# Side-chain replacements in a minibinder against a Crp/Fnr family regulator

The target was a Crp/Fnr family transcriptional regulator from Bacteroidales.

Target sequence: MDSFLSRFTKRDIKSKSTLISCGEIDSNVYIVKEGIFRVSHMDGTKEITLGFALPGTMVVSWFSFYYNKPSYFQIDACCDSVVLELPKQVFDSYVKESHEFSQWALSMAQCQLYYDEMKQSVINGNAKERYISLLNNRPEILQNVPLGIVASYLGVTPQYLSYIRKQLTK

Starting binder sequence: PKKMTKKERESKMAQLFYYYQKIIQVLILMTAVSSGMSQEEALKEYEKEAEKFFEAFEKFQKEN

Folding the sequences together gives this model.
């Protein structure tokens, strides 16, 4: 399985650096090898944190990859990180030419979709319940992501997140 | 149980939209793999669903 990852180019990304800028075209396929990235959308003064990309996550900017249009997503490193990068044209040729590569790519996408995003995004309730779910199921996010970004993800102020954390630690 | 605030609800809705596009990406890859068609051809099978997603998300962004 890791042999397919050798076809990607390794890039080191410093904490707080941008991997994909909202409004720019980026058609590359990325796989997070190390670290954590925030996925967000920036619309003038409004920022919405959509999710996080953890190690093993395949990251593609939908508009750029499928439509060659500016990325809807902003993707930033929350900590020092490493990505594996492959241009769209090369990725598409591997998918077309190699059944094994195609099945591997599908397995990567299915695994991450089911395991990480479904459990976090869909099942949990209010901000406190979602914070408890992060604490129990994805503690690496709480260990490596600035609390301001975690508060943004939960849809609360940093002050209210501090209140939630205090209630749980006693 | 306490109800979610408007901001919490808006955040969760945006995250569900983000998750939905990931589902469509998986379906495109699955169709390409199982049918031997290109990703471009597979995308056409889900084009209406993708358009609905982006229209709904743009509307959500404008209203919030």
């Amino acid at each position: 399985m890791d042999s397919f990852l050798s076809r990607f180019t390794k890039r080191d990304i410093k904490s707080k650096s941008t991997l994909i800028s909202c409004g720019e075209i980026d058609s590359n396929v990325y796989i997070v090898k190390e670290g954590i990235f925030r996925v967000s959308h920036m619309d003038g003064t409004k920022e919405i944190t959509l999710g996080f990309a953890l190690p093993g996550t395949m990251v593609v900017s939908w508009f750029s990859f499928y439509y060659n249009k500016p990325s809807y997503f902003q993707i930033d490193a929350c900590c020092d990180s490493v990505v594996l990068e492959l241009p769209k044209q090369v990725f598409d040729s591997y998918v077309k030419e190699s059944h094994e590569f195609s099945q591997w790519a599908l397995s990567m996408a299915q695994c991450q979709l089911y395991y990480d995003e479904m459990k976090q995004s869909v099942i949990n309730g209010n901000a406190k319940e979602r914070y408890i779910s992060l604490l129990n199921n994805r503690p690496e996010i709480l260990q490596n992501v600035p609390l301001g970004i975690v508060a943004s993800y939960l849809g609360v102020t940093p002050q209210y997140l501090s209140y939630i954390r205090k209630q749980l630690t006693k | 149980p306490k109800k979610m605030t408007k901001k919490e609800r808006e955040s969760k809705m945006a995250q569900l939209f983000y998750y939905y596009q990931k589902i469509i990406q998986v379906l495109i890859l699955m169709t390409a793999v199982s049918s031997g068609m290109s990703q471009e051809e597979a995308l056409k099978e889900y084009e209406k669903e993708a358009e609905k997603f982006f229209e709904a998300f743009e509307k959500f962004q404008k209203e919030n």

All structures and binding outcomes described here were computed rather than measured.

Round 1. The replacement A50M, in the binder's second helix, left predicted binding about the same. Ala50 had only grazed the target's Trp62 and Tyr67, whereas the longer methionine rested against Trp62. Methionine generally suits an aromatic neighbor, but the added contact brought no evident benefit. The starting design remained the reference, meaning the best design so far and the basis for the next replacement.

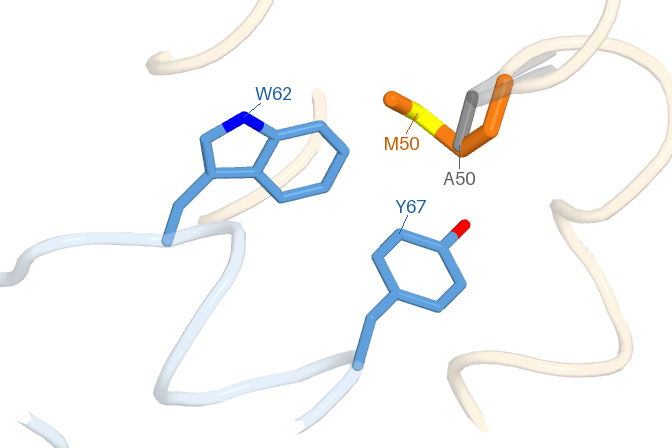
A50M is shown with the old side chain in gray, the new one in orange, and target residues Trp62 and Tyr67 in blue. These views use one predicted model apiece and draw its polar contacts as dashes; some don't hold up in repeat predictions, and the text doesn't count them.

Round 2. L43A, in the second helix, was predicted to strengthen binding. Alanine kept the leucine's contacts with the target's Tyr66 and Tyr67 and added a hydrogen bond from its own backbone to Tyr67. Elsewhere, binder Gln21 gained a hydrogen bond to target Trp62, and binder Lys22 moved its salt bridge from target Glu117 to Asp116. The smaller side chain may have let the helix settle more closely against the tyrosine pair. This variant became the reference.

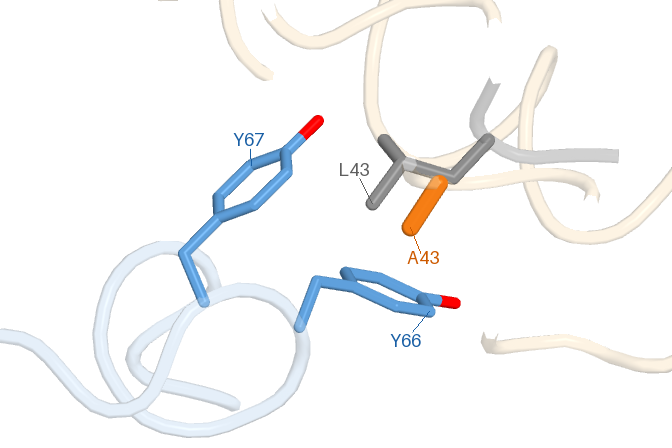
L43A is shown beside target residues Tyr66 and Tyr67.

Round 3. With K12Y in the first helix, computed binding held steady. Lys12 had hydrogen-bonded to the target backbone at Ile123 and Gly125 and lain against Ile123 and Arg130. Tyrosine gave up those bonds and instead lay along target Val122, Ile123 and Asn124. Packing by the ring apparently made up for the lost polar contacts with this loop, and the reference was unchanged.

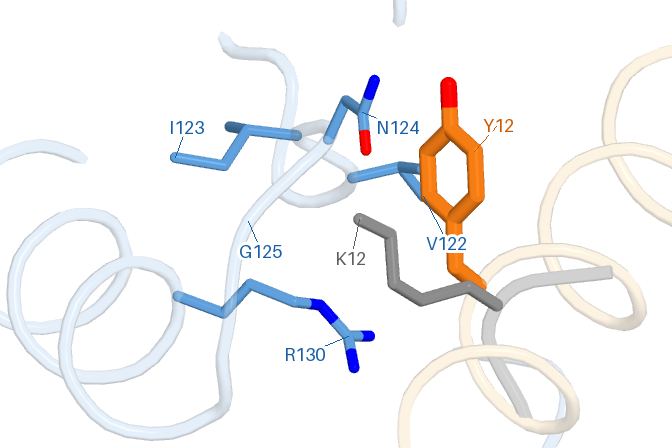
K12Y is shown with the target's Val122 to Gly125 segment and Arg130.

Round 4. The E47Y variant, altered in the second helix, was predicted to be a worse binder than the reference. Tyrosine preserved the glutamate's contact with target Tyr67 and added packing and a hydrogen bond to Lys69. However, binder Gln25 and Leu29 lost their respective contacts with target Trp62 and Ala105, and binder Lys12 lost its bond to target Gly125. Accommodating the ring may have disturbed the seating of the first helix. The replacement was dropped.

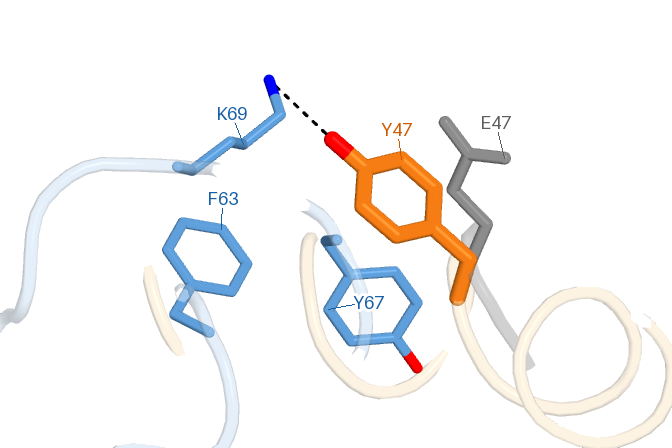
E47Y is shown among target residues Phe63, Tyr67 and Lys69.

Round 5. Benchmarked against the reference, a first-helix variant carrying K7L, K12R and A14V ranked lower for predicted binding. Leu7 touched target Gly155 as lysine had, and Val14 reached target Leu50 in addition to Ile48. Arg12 kept the hydrogen bond to the target backbone at Gly125, lost the one at Ile123, and brought its positive charge close to target Arg130. Repulsion between the arginines may have contributed, although the effects of the three replacements could not be separated. None was kept.

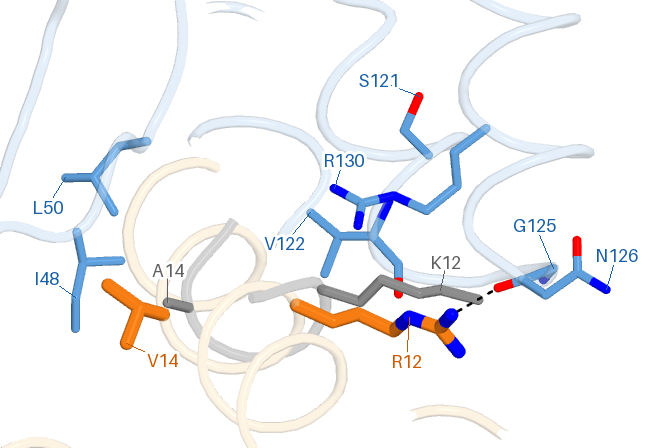
K12R and A14V are shown with target residues including Ile48, Leu50, Gly125 and Arg130.

Round 6. In the case of E51Q, in the second helix, modelled binding was essentially unaffected. Glu51 had made only marginal contact with target Lys69, and glutamine found no consistent partner on the target. The negative charge therefore seemed to contribute little in this design, and the reference was retained.

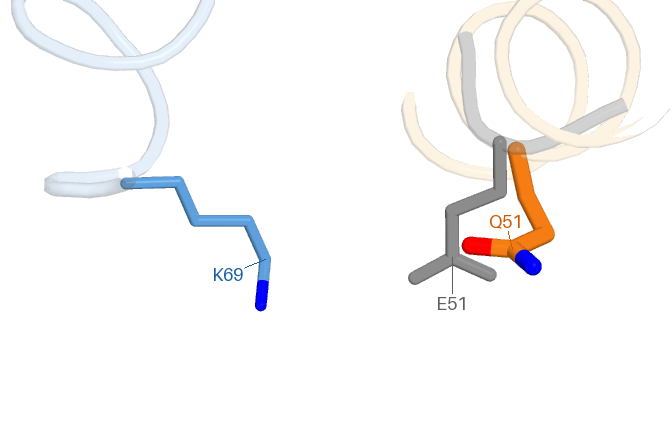
E51Q is shown near target residue Lys69.

Round 7. On this prediction, Q15V in the first helix together with E47M in the second made binding far weaker. The variant could not be placed reliably on the target, so its contacts were unknown. In the reference, Gln15 had hydrogen-bonded to target Arg130 and to the backbone of Thr49 and Tyr153, while Glu47 had rested on target Tyr67. Valine is shorter, favors helices less and cannot form side-chain hydrogen bonds, which made Q15V a plausible cause, though E47M may have shared in the loss. Both were discarded.

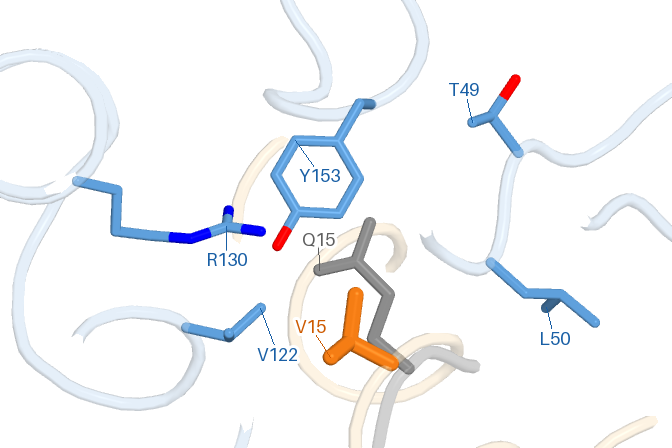
Q15V is shown with target residues Thr49, Leu50, Val122, Arg130 and Tyr153.

Round 8. For E10Q and K12R, both in the first helix, the computed verdict was no appreciable change in binding. Gln10 lost the salt bridge that glutamate had made with target Lys46 and formed no lasting contact in its place. Arg12 retained a hydrogen bond to the target backbone at Ile123, without the close approach to Arg130 seen in round 5. Arginine was thus tolerated at position 12 in this combination, and the Lys46 bridge appeared dispensable. The reference stayed as it was.

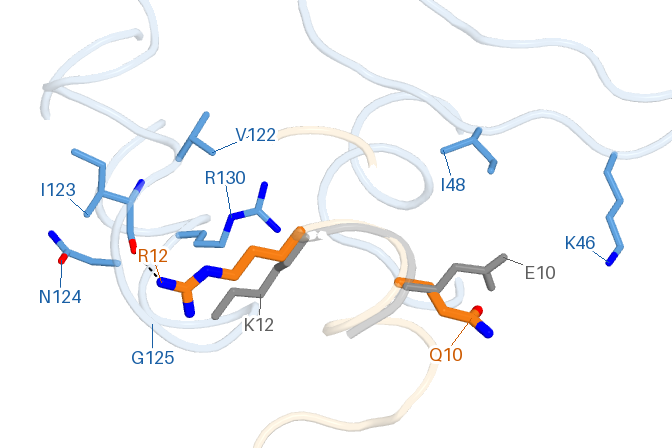
E10Q and K12R are shown with target residues including Lys46, Ile123, Gly125 and Arg130.

Round 9. The variant combining K7S, Q39K and F54W was predicted to be a far worse binder than the reference. No dependable binding arrangement emerged. Previously, Lys7 in the first helix had touched target Gly155. In the second helix, Gln39 had hydrogen-bonded to target Tyr66 and Asp92, and Phe54 had sat among target Trp62, Phe63 and Tyr72. Tryptophan may have crowded that aromatic cluster, or lysine may have failed to reproduce the glutamine's bonds, but no single cause could be assigned. All three replacements were set aside.

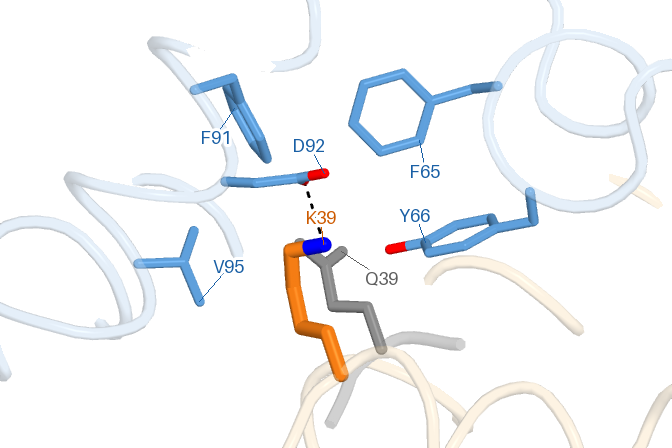
Q39K is shown with target residues Phe65, Tyr66, Phe91, Asp92 and Val95.

Round 10. Compared with the reference, the K7N, A43H and F54Y variant ranked lower for modelled binding. Asn7 only brushed target Lys46 and Gly155. His43 stayed on target Tyr66 and Tyr67, bonding to the latter through its side chain instead of its backbone, while Tyr54 kept target Trp62 and Phe63 but lost Tyr72. The contacts of binder Gln21 and Gln25 with Trp62 also diminished. Extra bulk on the second helix may have shifted the first, although no replacement was isolated. The variant was not carried forward.

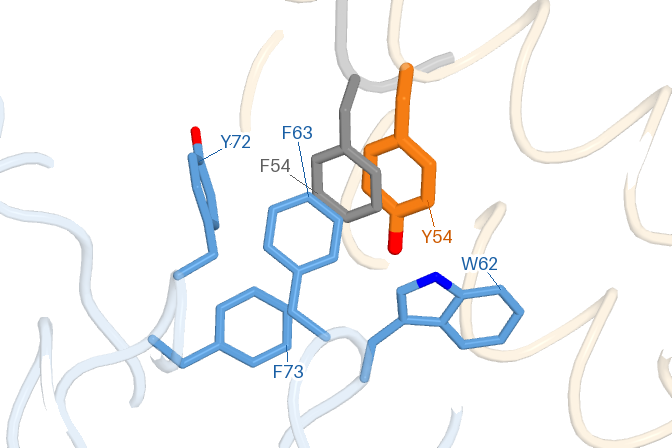
F54Y is shown among target residues Trp62, Phe63, Tyr72 and Phe73.

Round 11. With A43M in the second helix and N64Y at the C-terminus, predicted binding suffered. Position 64 barely reached target Lys46 with either side chain. Met43 still lay against target Tyr66 and Tyr67 but lacked alanine's backbone hydrogen bond, and binder Gln39 and Glu47 lost their packing against the same tyrosines. Leucine, histidine and methionine at position 43 had now all lacked both this backbone bond and the bond from binder Gln21 to target Trp62, suggesting that a small residue fitted best. The reference kept Ala43 and Asn64.

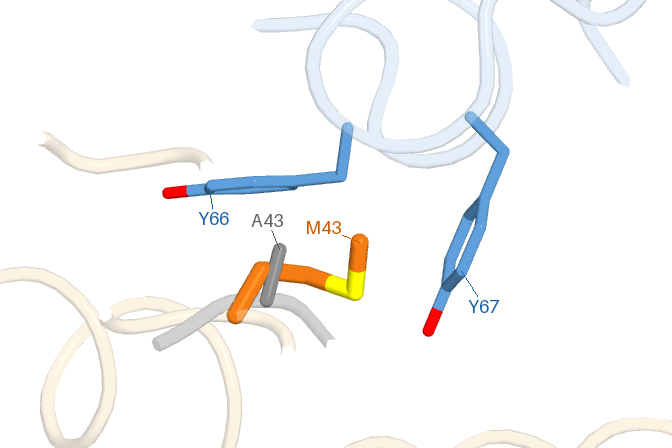
A43M is shown beside target residues Tyr66 and Tyr67.

Round 12. F54T and F57Y, both in the second helix, were together predicted to strengthen binding. Of the phenylalanine's target partners Trp62, Phe63 and Tyr72, Thr54 retained only Phe63. Tyr57 preserved the ring contact with target His41 and added a hydrogen bond to it, which phenylalanine's side chain cannot make. Binder Ser11 also gained a bond to target Arg130, while binder Glu10 came near the like-charged target Asp43. The benefit may have come from the new hydroxyl at 57, reduced crowding at 54, or both. This variant became the reference.

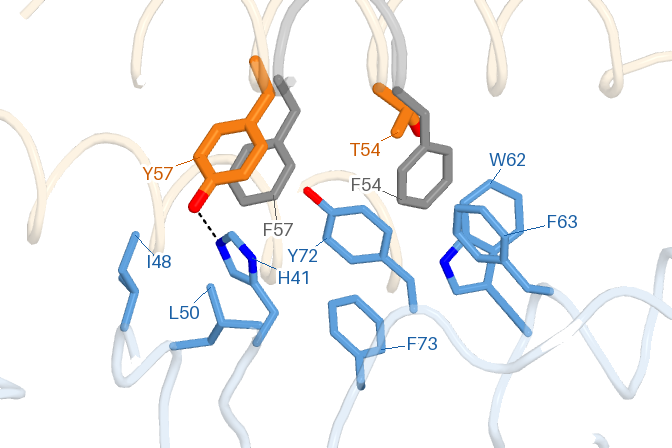
F54T and F57Y are shown with target residues including His41, Trp62, Phe63 and Tyr72.

Round 13. For T5V in the N-terminal loop and Y46K in the second helix, the computed verdict was weaker binding. Thr5 had grazed target Gly155, and valine made no consistent contact. Position 46 remained at the fringe of target Tyr67 as either tyrosine or lysine. These marginal contacts did not explain the decline, and neither replacement was kept.

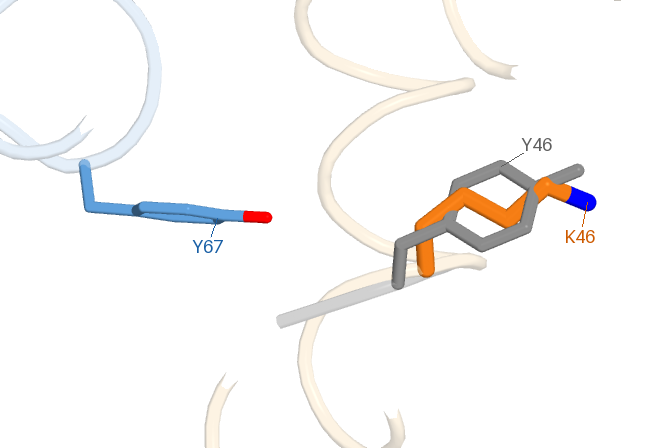
Y46K is shown near target residue Tyr67.

Round 14. The I28L variant, altered in the first helix, was predicted to be a far worse binder than the reference. Both isomers lay against target Tyr66, and several other first-helix residues even gained packing, so the contacts did not account for the size of the loss. Isoleucine branches nearer the backbone than leucine, and that shape may have mattered to the fit against the target or between the binder's helices. Ile28 was retained.

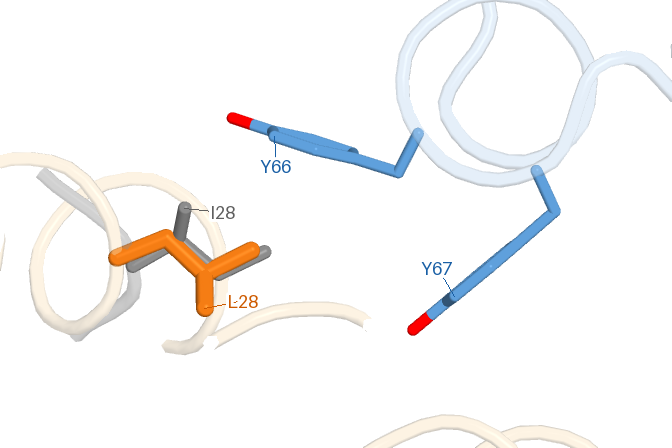
I28L is shown beside target residues Tyr66 and Tyr67.

Round 15. Benchmarked against the reference, a first-helix variant carrying E10K, Y19R and Q21T ranked higher for predicted binding. Glu10 had paired with target Lys46 but sat close to the negative Asp43, whereas Lys10 formed a salt bridge with Asp43. Arg19 exchanged tyrosine's contacts with target Leu113 and Asp116 for packing and a salt bridge with Glu117. Thr21 stayed against target Trp62 and Phe73 but lost glutamine's hydrogen bond to Trp62, which was evidently not essential. Better matching of the target's acidic residues was a plausible explanation, though no replacement was tested alone. All three entered the reference.

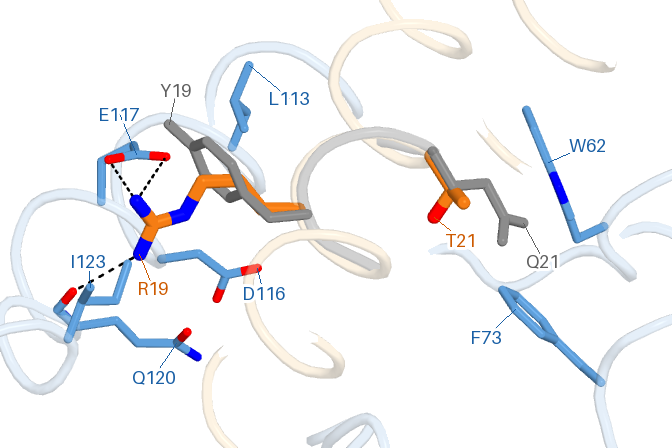
Y19R and Q21T are shown with target residues including Trp62, Phe73, Leu113, Asp116 and Glu117.

Round 16. With R19N in the first helix and A50L in the second, modelled binding declined. Asn19 still touched target Glu117 but, being neutral, could not maintain the salt bridge. Leu50 lay against target Tyr67 where alanine had met Trp62, and binder Thr21 and Ile24 also lost contact with that tryptophan. Either the missing charge or the rearrangement around Trp62 could have been responsible. The reference was unchanged.

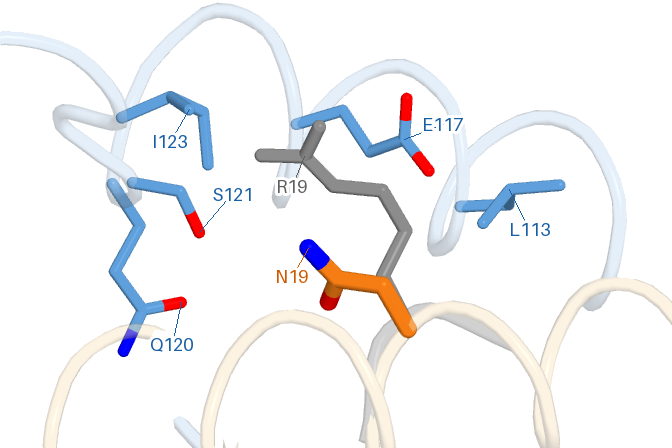
R19N is shown with target residues Leu113, Glu117, Gln120, Ser121 and Ile123.

The best design overall came from round 15 and carried E10K, Y19R, Q21T, L43A, F54T and F57Y. Its predicted binding was far better than that of the starting design, and its interface was modelled with confidence.

Final binder sequence: PKKMTKKERKSKMAQLFYRYTKIIQVLILMTAVSSGMSQEEAAKEYEKEAEKFTEAYEKFQKEN

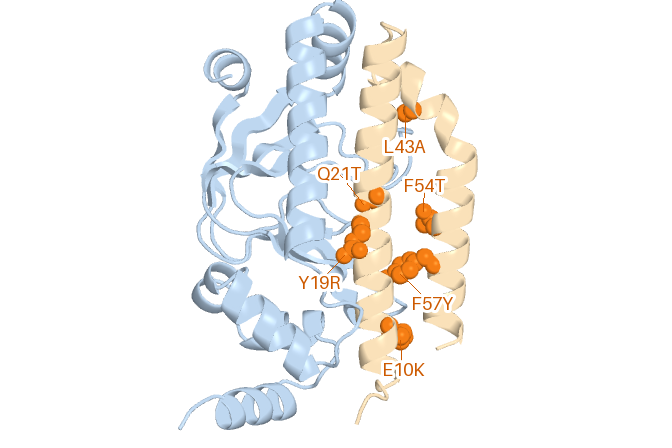
The final complex is shown with the target in pale blue, the binder in pale orange, and the side chains that differ from the start as orange spheres.

Taken together, the predictions favored a binder whose first helix presented a broad nonpolar face. In the final model, binder Tyr18 lay on target Val39, Leu50, Gly51 and Phe73, while binder Ile23, Val26, Leu29, Met30 and Val33 covered the target helix from Ser102 to Leu113, although none of these binder positions was varied. Binder Thr21 and Ile24 met target Trp62, and position 28 strongly favored isoleucine over leucine beside target Tyr66. Polar side chains completed this face, with Ser11, Lys12 and Gln15 hydrogen-bonding to the target backbone and positive residues at 10 and 19 facing target Asp43 and Glu117.

On the second helix, the predictions favored compact side chains against the target's aromatic loop, with alanine at 43 by Tyr66 and Tyr67 and threonine at 54 by Trp62 and Phe63, along with a hydrogen-bonding tyrosine at 57 facing target His41. Binder positions 12, 50 and 51 tolerated some change. The clearest choices to avoid were leucine at 28 or 43 and tyrosine at 47, each compared in isolation. With less certainty, because the replacements came in groups, the predictions also disfavored other large residues at 43, larger rings at 54, and removal of the glutamine at 15 or the positive charge at 19.